User: The target is a galectin from Takifugu rubripes; the sequence may cover only one of its domains.
Target sequence: KIPYMGPIYGGLKDGMSVNIQGTAHEDMDSFMINLRSAESESSDIALHFNPRFTGWDKVVFNSFENDSWGSEEKIRSMPFTKGQPFKIVGQRTLEFNHLDGQDFYTFSHRIPLERVCAIHIAGQVSIQSIKVLGVRL
Starting minibinder: EFLSDEEIDEQVREIIEALQNGFTDLLIFYFLDVENEEDVERFRELRRRLRAAAEELGIEANIEFDADGIVEQ

Predicted starting complex, target first:
């Protein structure tokens, strides 16, 4: 179950939403959600989303391209509570900009969203659902 | 306890709201224990309630459900 690596069939397109519902474990040190270019731990990461409780609470955002990490963006806001459920919504900019119905952060994409074909989740978290919502016109 | 009766209704409402907001193609993956008969039955009940709600509202949509990476034939 976790770690999870699964496809986003057809890739991400403008107008799609990725909704992730899960629960932070009581003993959580960190977890990550990676939007990757392939179902491979060596593939590019368009969005690395990494809440951390070790040391100072923070949420880290980054990208991974051509075997190299990009510029790290950090915020000191911690929207997750150990032992509690959460809902993440990633839309057009797809940077998990809504948590539990509240705006959180927009990480401007560095890699075209159309290249995102997989979601990779790891850490002390349980996931209940992943919903990929799209429009076909 | 994976999806209580109340949680099933909440999931159906969320999916219906997405459809009413203009989404037409949904791929929904639920993390459940496919060997746990209660979890499987709750998943089937979710699908039943969703289909009934969509029919009542006249909603046409392409919804694909999948389970936690366990391949079931």
């Amino acid at each position: 179950k976790i770690p999870y690596m699964g496809p986003i069939y057809g890739g991400l397109k403008d107008g799609m939403s990725v909704n992730i519902q899960g629960t932070a474990h009581e003993d959580m040190d960190s977890f990550m959600i990676n939007l990757r270019s392939a179902e491979s731990e060596s593939s590019d990461i368009a969005l690395h989303f990494n809440p951390r409780f070790t040391g100072w609470d923070k949420v880290v955002f980054n990208s991974f391209e051509n075997d190299s990490w990009g510029s790290e963006e950090k915020i000191r806001s911690m929207p997750f509570t150990k032992g509690q459920p959460f809902k993440i919504v990633g839309q057009r900019t797809l940077e998990f900009n809504h948590l539990d119905g509240q705006d959180f952060y927009t990480f401007s994409h560095r890699i075209p969203l159309e290249r995102v074909c997989a979601i990779h989740i790891a850490g002390q978290v349980s996931i209940q659902s992943i919903k990929v919502l799209g429009v076909r016109l | 306890e994976f999806l209580s009766d109340e949680e099933i209704d909440e999931q159906v409402r969320e999916i219906i709201e997405a459809l009413q907001n203009g989404f037409t193609d949904l791929l929904i993956f639920y993390f459940l224990d496919v060997e746990n008969e209660e979890d499987v039955e709750r998943f089937r009940e979710l699908r039943r309630r969703l289909r009934a709600a969509a029919e009542e509202l006249g909603i046409e949509a392409n919804i694909e459900f999948d389970a936690d990476g366990i391949v079931e034939q």
Every structure and outcome discussed here is computed, and no experiment has tested any of them. With the starting design as the template, meaning the best design so far, what does F2L+D68Q do? F2 is in a loop near the start of the binder, and D68 is in its second strand.

Reply: This variant is a poorer predicted binder, so the template stays as it is. Binder F2 makes only slight contact with target Q128, and L2 sits more firmly against it. Binder D68 lies loosely near target K1 and Y4, and Q68 keeps no lasting contact there. Elsewhere, binder E14 loses its H-bond to target Q21. Losing a negative charge near K1 may cost something, but the two substitutions can't be separated.

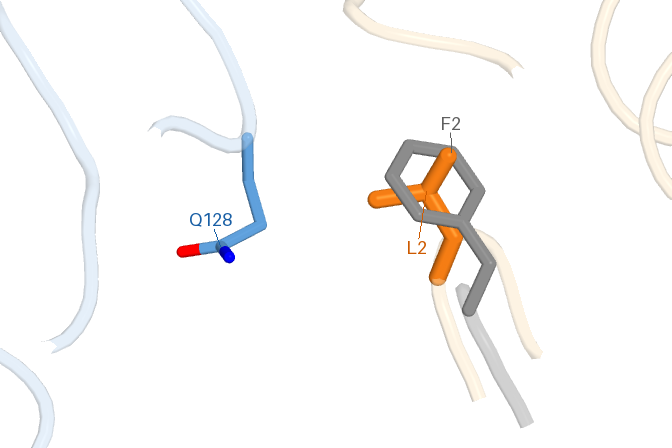
F2L, with the old side chain in gray, the new one in orange and target residue Q128 in blue. These views use one predicted model apiece and draw its polar contacts as dashes; the text follows the consensus of the predictions, so the two can differ.

User: D25 is in the binder's first strand. What happens with D25E, which keeps the charge but lengthens the side chain?

Reply: Predicted affinity decreases, and D25 stays. In the template, D25 pairs with target G134 through a backbone-backbone H-bond, and its side chain touches R136 and forms a salt bridge with it. E25 keeps the backbone H-bond but loses both contacts with R136. The charge is the same, so the extra length is the likely problem.

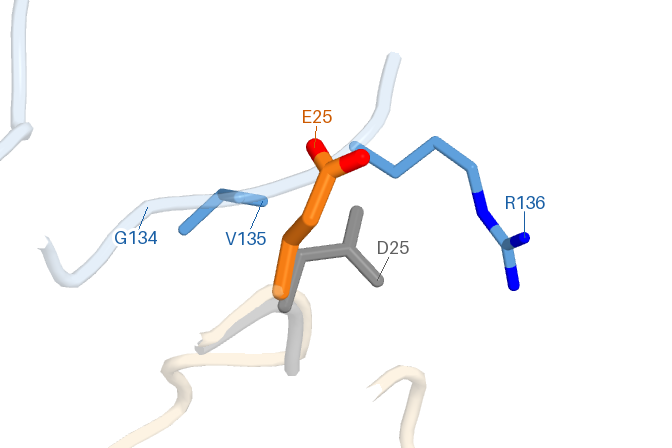
D25E beside target residues G134, V135 and R136.

User: Next is L32E, in the loop just after that strand. How does it fare?

Reply: It falls far behind in the prediction, and the template keeps L32. L32 has no steady contact with the target, so no lost contact accounts for the result. With E32, the model no longer places the binder reliably. One possible reason is that a charge replaces a greasy side chain that the binder needs for its own fold.

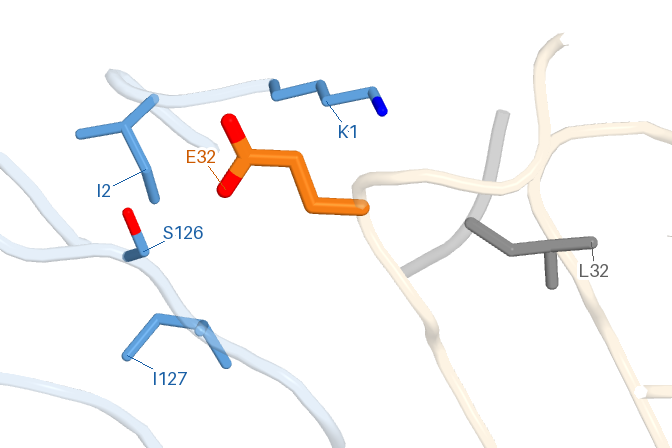
L32E, with the variant laid onto the earlier design's pose, near target residues K1, I2, S126 and I127.

User: F23 is in the loop leading into the first strand. What does F23Y change?

Reply: F23Y is a better predicted binder, and it becomes part of the template. F23 rests against target S17, L133 and G134, and Y23 touches the same three residues. The contacts therefore don't explain the gain. Tyrosine keeps the aromatic ring and adds a polar hydroxyl, which may suit a spot that includes a serine.

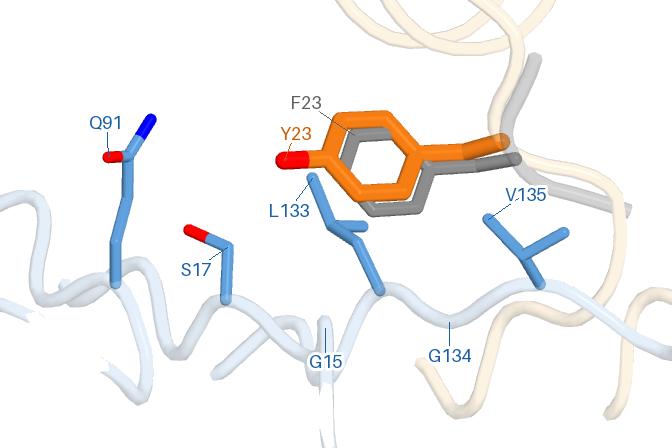
F23Y with target residues G15, S17, Q91, L133, G134 and V135.

User: At the far end of the chain, what does I70V+Q73H do to the template with Y23?

Reply: Predicted affinity is essentially unchanged, and the variant isn't carried forward. Neither I70 nor Q73 has a steady contact with the target, and neither do V70 and H73. The simplest reading is that these mild changes lie outside the working interface.

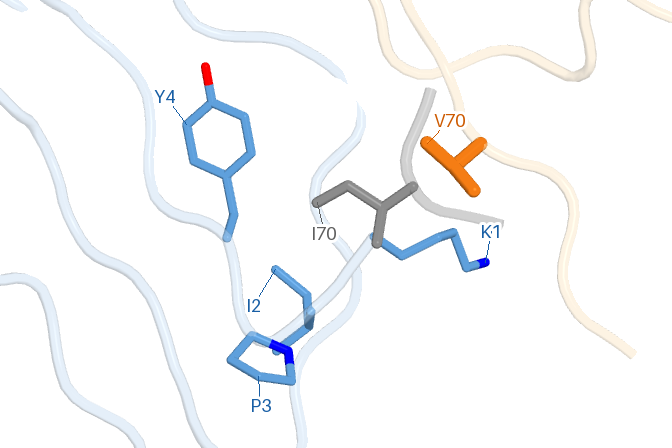
I70V with the nearest target residues, K1, I2, P3 and Y4.

User: Back in the first strand, what about T24D+L27V?

Reply: This variant comes out ahead in the prediction, and both substitutions join the template. T24 has a backbone-backbone H-bond with target G134, and its side chain H-bonds to the backbone of R136. D24 keeps both and also lies against V135 and R136. V27 gives up L27's contact with target Y9 but keeps the backbone-backbone H-bond with V132. Next door, binder D25 loses its salt bridge with R136 and gains contact with V135. A negative charge at position 24, close to R136, may help, but the gain belongs to the pair.

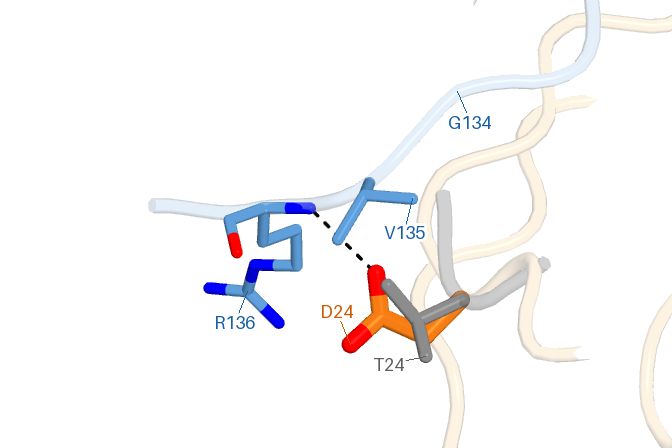
T24D beside target residues G134, V135 and R136.

User: Starting from that template, how does D24S+F31Y do? F31 is at the other end of the same strand.

Reply: It is computed to be strongly unfavorable, so D24 and F31 remain. D24 has the contacts just described. F31 lies against target Y4, I127, Q128 and I130, with a backbone-backbone H-bond to Q128. The variant has no dependable predicted pose, so its new contacts can't be read. Serine removes a charge near R136, and tyrosine puts a hydroxyl on a ring in a largely greasy site. Either could matter, and this pair doesn't say which.

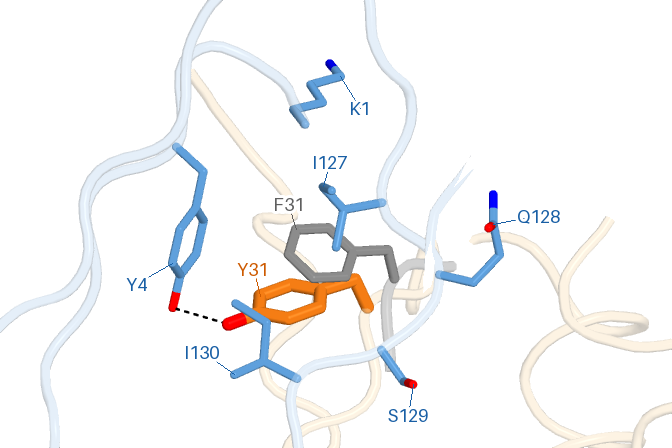
F31Y with target residues K1, Y4, I127, Q128, S129 and I130.

User: What if position 24 goes back to threonine while 27 turns polar, as D24T+V27N?

Reply: The prediction barely moves, and the template keeps D24 and V27. T24 retains the backbone-backbone H-bond with target G134 and the side-chain H-bond to the backbone of R136, but loses contact with V135 and R136. N27 keeps V27's backbone-backbone H-bond with V132. Binder D25 also loses its contact with V135. Threonine seems tolerable here, perhaps because its H-bonds survive, although N27 could be masking a cost.

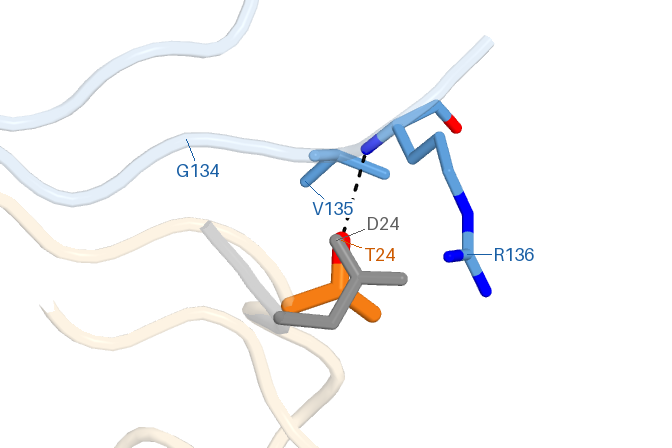
D24T beside target residues G134, V135 and R136.

User: I15 is in the first helix and F29 is mid-strand. What does I15W+F29Y do?

Reply: This pair is predicted to weaken binding severely, and the template is unchanged. I15 rests on target K131, and F29 has a backbone-backbone H-bond with I130. The variant yields no trustworthy pose in which to check either contact. Tryptophan is much larger than isoleucine and may not fit between helix and target, but F29Y could share the blame.

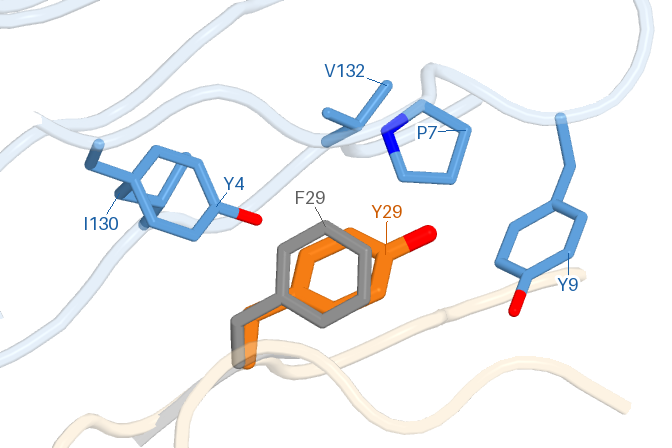
F29Y with target residues Y4, P7, Y9, I130 and V132.

User: I28 is in the first strand. What is the effect of I28K alone?

Reply: The predicted loss is large, and I28 stays. I28 sits against target K131, and the model can't place the variant with any confidence. A second lysine at this spot would set two positive charges against each other, which is a likely reason for the loss.

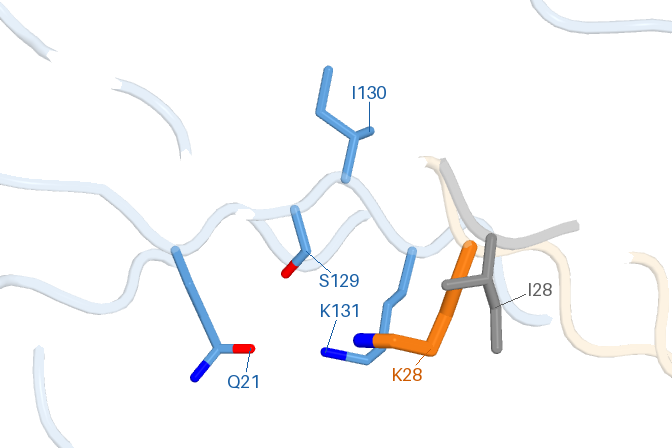
I28K, with the variant laid onto the earlier design's pose, near target residues Q21, S129, I130 and K131.

User: How about F29K+F31Y, two substitutions in the same strand?

Reply: It comes out behind in the prediction, a plain loss but not one of the largest, and neither substitution is kept. K29 preserves the backbone-backbone H-bond with target I130 and even touches Y4. Y31 keeps all of F31's contacts, including the backbone-backbone H-bond with Q128. The contacts therefore don't explain the drop. Replacing an aromatic residue with a charged one at 29 is a plausible cost, but the pair leaves that open.

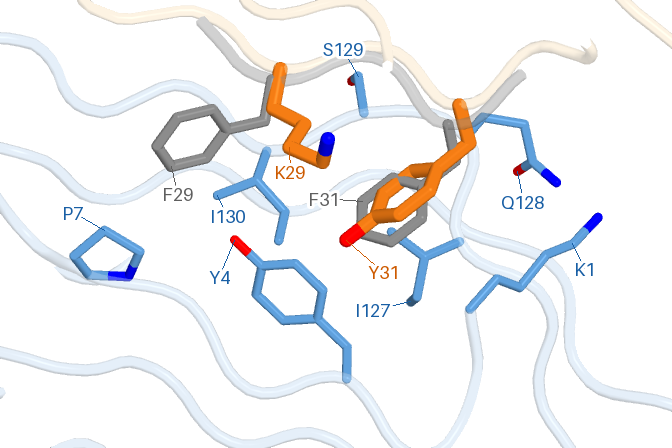
F29K+F31Y with target residues K1, Y4, P7, I127, Q128, S129 and I130.

User: What does D24Y+D25Q do at the start of the strand?

Reply: Predicted affinity decreases sharply, so both aspartates stay. Each has a backbone-backbone H-bond with target G134 and touches V135 and R136, and D24's side chain also H-bonds to the backbone of R136. The variant's pose is too uncertain to show what replaces these contacts. The pair removes both negative charges beside R136, which may be the main cost; D24T+V27N removed only one.

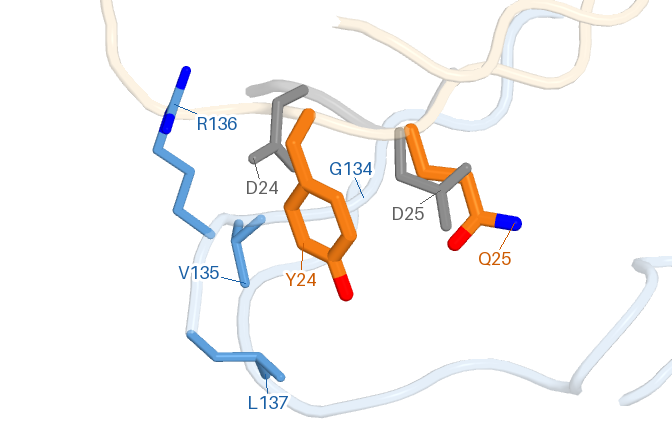
D24Y+D25Q with target residues G134, V135, R136 and L137.

User: And D25W by itself, with D24 left in place?

Reply: D25W is a far poorer predicted binder, and D25 is retained. W25 actually touches more of the target: it keeps the backbone-backbone H-bond with G134 and the contacts with V135 and R136, and adds M16, V132 and G134's surface. More contact clearly isn't enough here. The likely costs are the lost negative charge near R136 and the bulk of the new side chain.

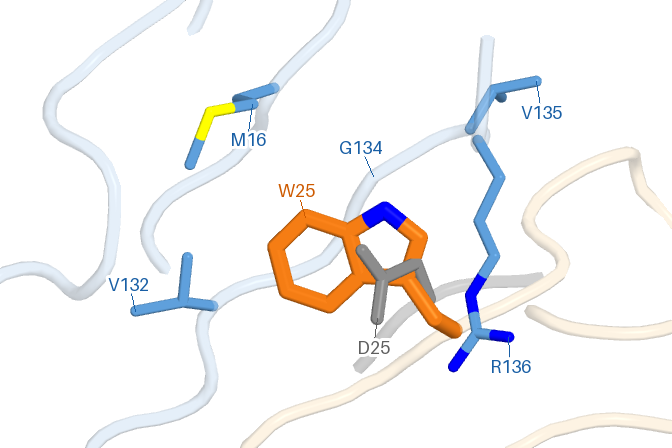
D25W with target residues M16, V132, G134, V135 and R136.

User: What about Q11Y+Y23K, which pairs a helix position with the loop before the strand?

Reply: It is computed to be highly unfavorable, and the template keeps Q11 and Y23. Q11 H-bonds to target Q21 and K131, while Y23 lies against S17, L133 and G134. No reliable pose shows what Y11 and K23 do instead. K23 swaps an aromatic ring for a flexible charged chain, a plausible cost, but Q11Y may contribute too.

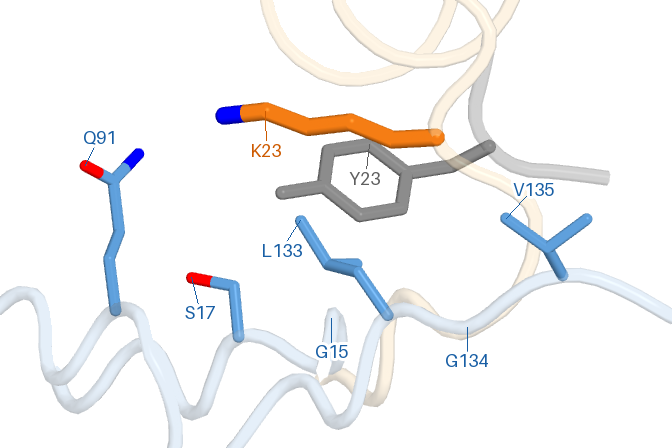
Y23K, with the variant laid onto the earlier design's pose, near target residues G15, S17, Q91, L133, G134 and V135.

User: F31R changes one residue near the end of the strand. What does it do?

Reply: Binding is predicted to weaken greatly, so F31 stays. F31's ring contacts target Y4, I127, Q128 and I130, and its backbone pairs with Q128. With R31, the predicted placement can't be relied on. A charged side chain is probably a poor substitute for an aromatic one in this mostly greasy site, and here there is no second substitution to confuse the picture.

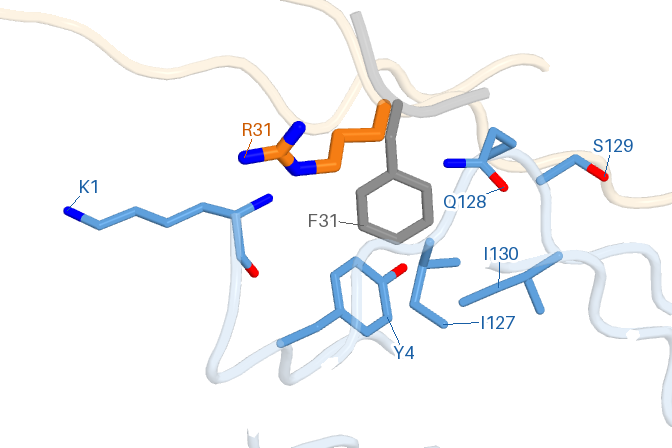
F31R with target residues K1, Y4, I127, Q128, S129 and I130.

User: How does Y23R+Y30L compare with the template?

Reply: It lands far behind in the prediction, and both tyrosines remain. Y23 touches target S17, L133 and G134, and Y30 lies against S129. The model gives no firm pose for the variant. Both substitutions remove an aromatic ring, and R23 adds a charge as well, so either site could be responsible.

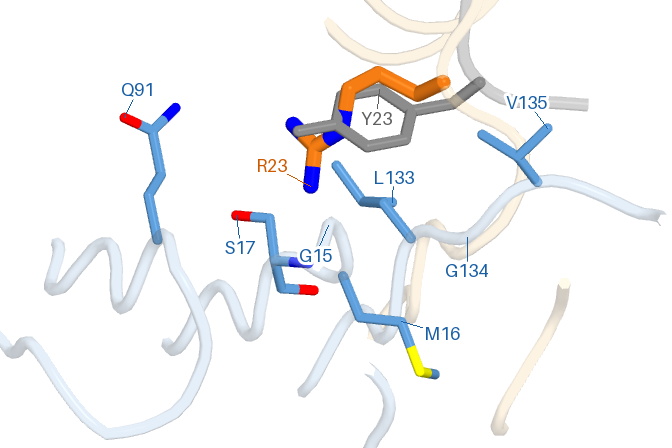
Y23R, with the variant laid onto the earlier design's pose, near target residues G15, M16, S17, Q91, L133, G134 and V135.

User: In the first helix, what does Q11E+A18I do?

Reply: This variant is predicted to strengthen binding, and both substitutions enter the template. E11 trades Q11's H-bonds to target Q21 and K131 for a salt bridge with K131. I18 settles against L133, which A18 only grazes. Binder E14 loses its H-bond to Q21. Opposite charges at 11 and more greasy surface at 18 both make sense as causes, but their shares are unknown.

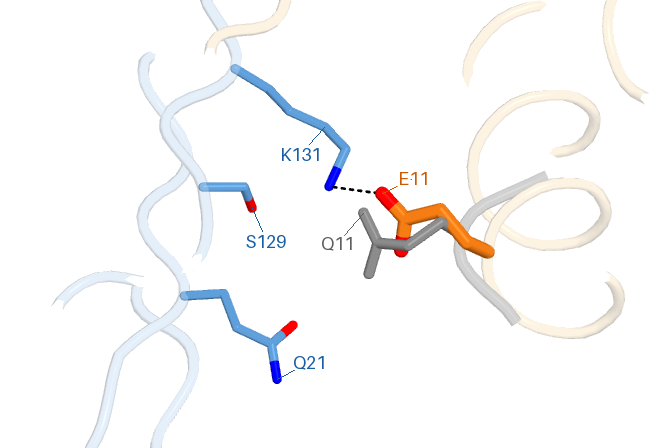
Q11E with target residues Q21, S129 and K131.

User: What does E72L do, near the end of the chain?

Reply: It makes no real difference to predicted affinity, and the template keeps E72. Neither E72 nor L72 has a steady contact with the target. Binder E14 does lose a salt bridge with target K131, with no clear effect on the outcome. Position 72 probably lies too far from the target to matter much.

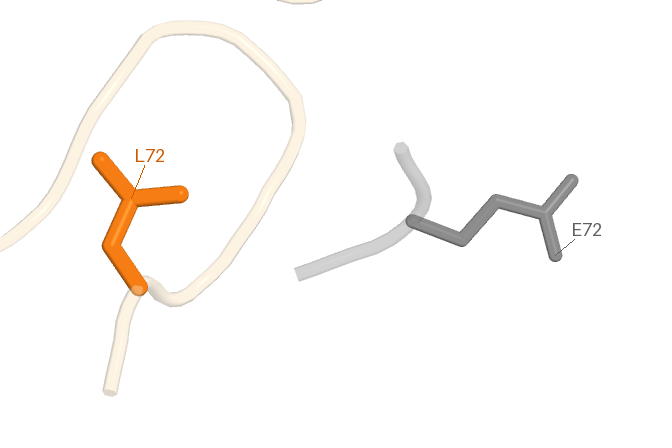
E72L, with the old binder laid onto the new pose; no target residue is close enough to be drawn.

User: Which design is best overall, and what does this target want from a binder?

Reply: The best is the template carrying Q11E, A18I, F23Y, T24D and L27V, a far better predicted binder than the starting design.
Final sequence: EFLSDEEIDEEVREIIEILQNGYDDLVIFYFLDVENEEDVERFRELRRRLRAAAEELGIEANIEFDADGIVEQ

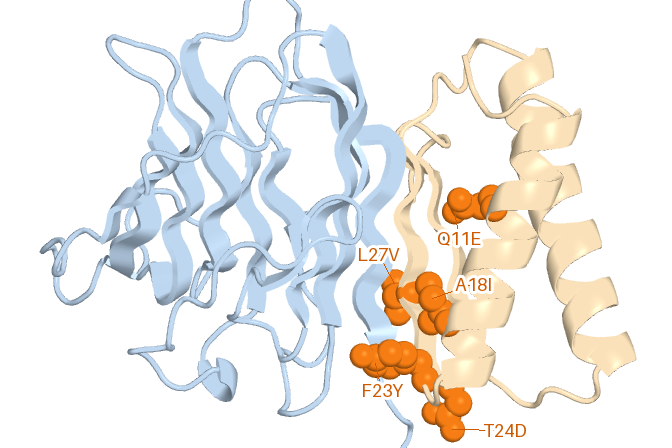
The whole final complex, with the target in pale blue, the binder in pale orange and the side chains that differ from the start as orange spheres.

The predictions favor a binder whose first strand, residues 24 to 31, pairs with the target strand running from Q128 to G134, while its first helix covers K131 and L133.

In the strand, position 31 wants phenylalanine: arginine alone is very costly, and tyrosine appears only in losing pairs. Keeping phenylalanine at 29 is also the safer choice, though its replacements were never tested alone. Position 28 wants a greasy, uncharged side chain beside K131, not a lysine. Position 25 wants aspartate, since glutamate and tryptophan each lose on their own. Aspartate also serves well at 24, where threonine may do about as well. Position 27 contributes mainly through its backbone, and valine suffices.

Tyrosine is favored over phenylalanine at 23, and the pairs that put lysine or arginine there fare badly. On the helix, acidic residues at 11 and 14 suit K131 and K87, and isoleucine at 18 suits L133, although the gains at 11 and 18 came together.

What to avoid is added positive charge along the strand, bulk at 25, and a charge at 32, which matters even without touching the target. The tail around 70 to 73 tolerates change but offers little to gain.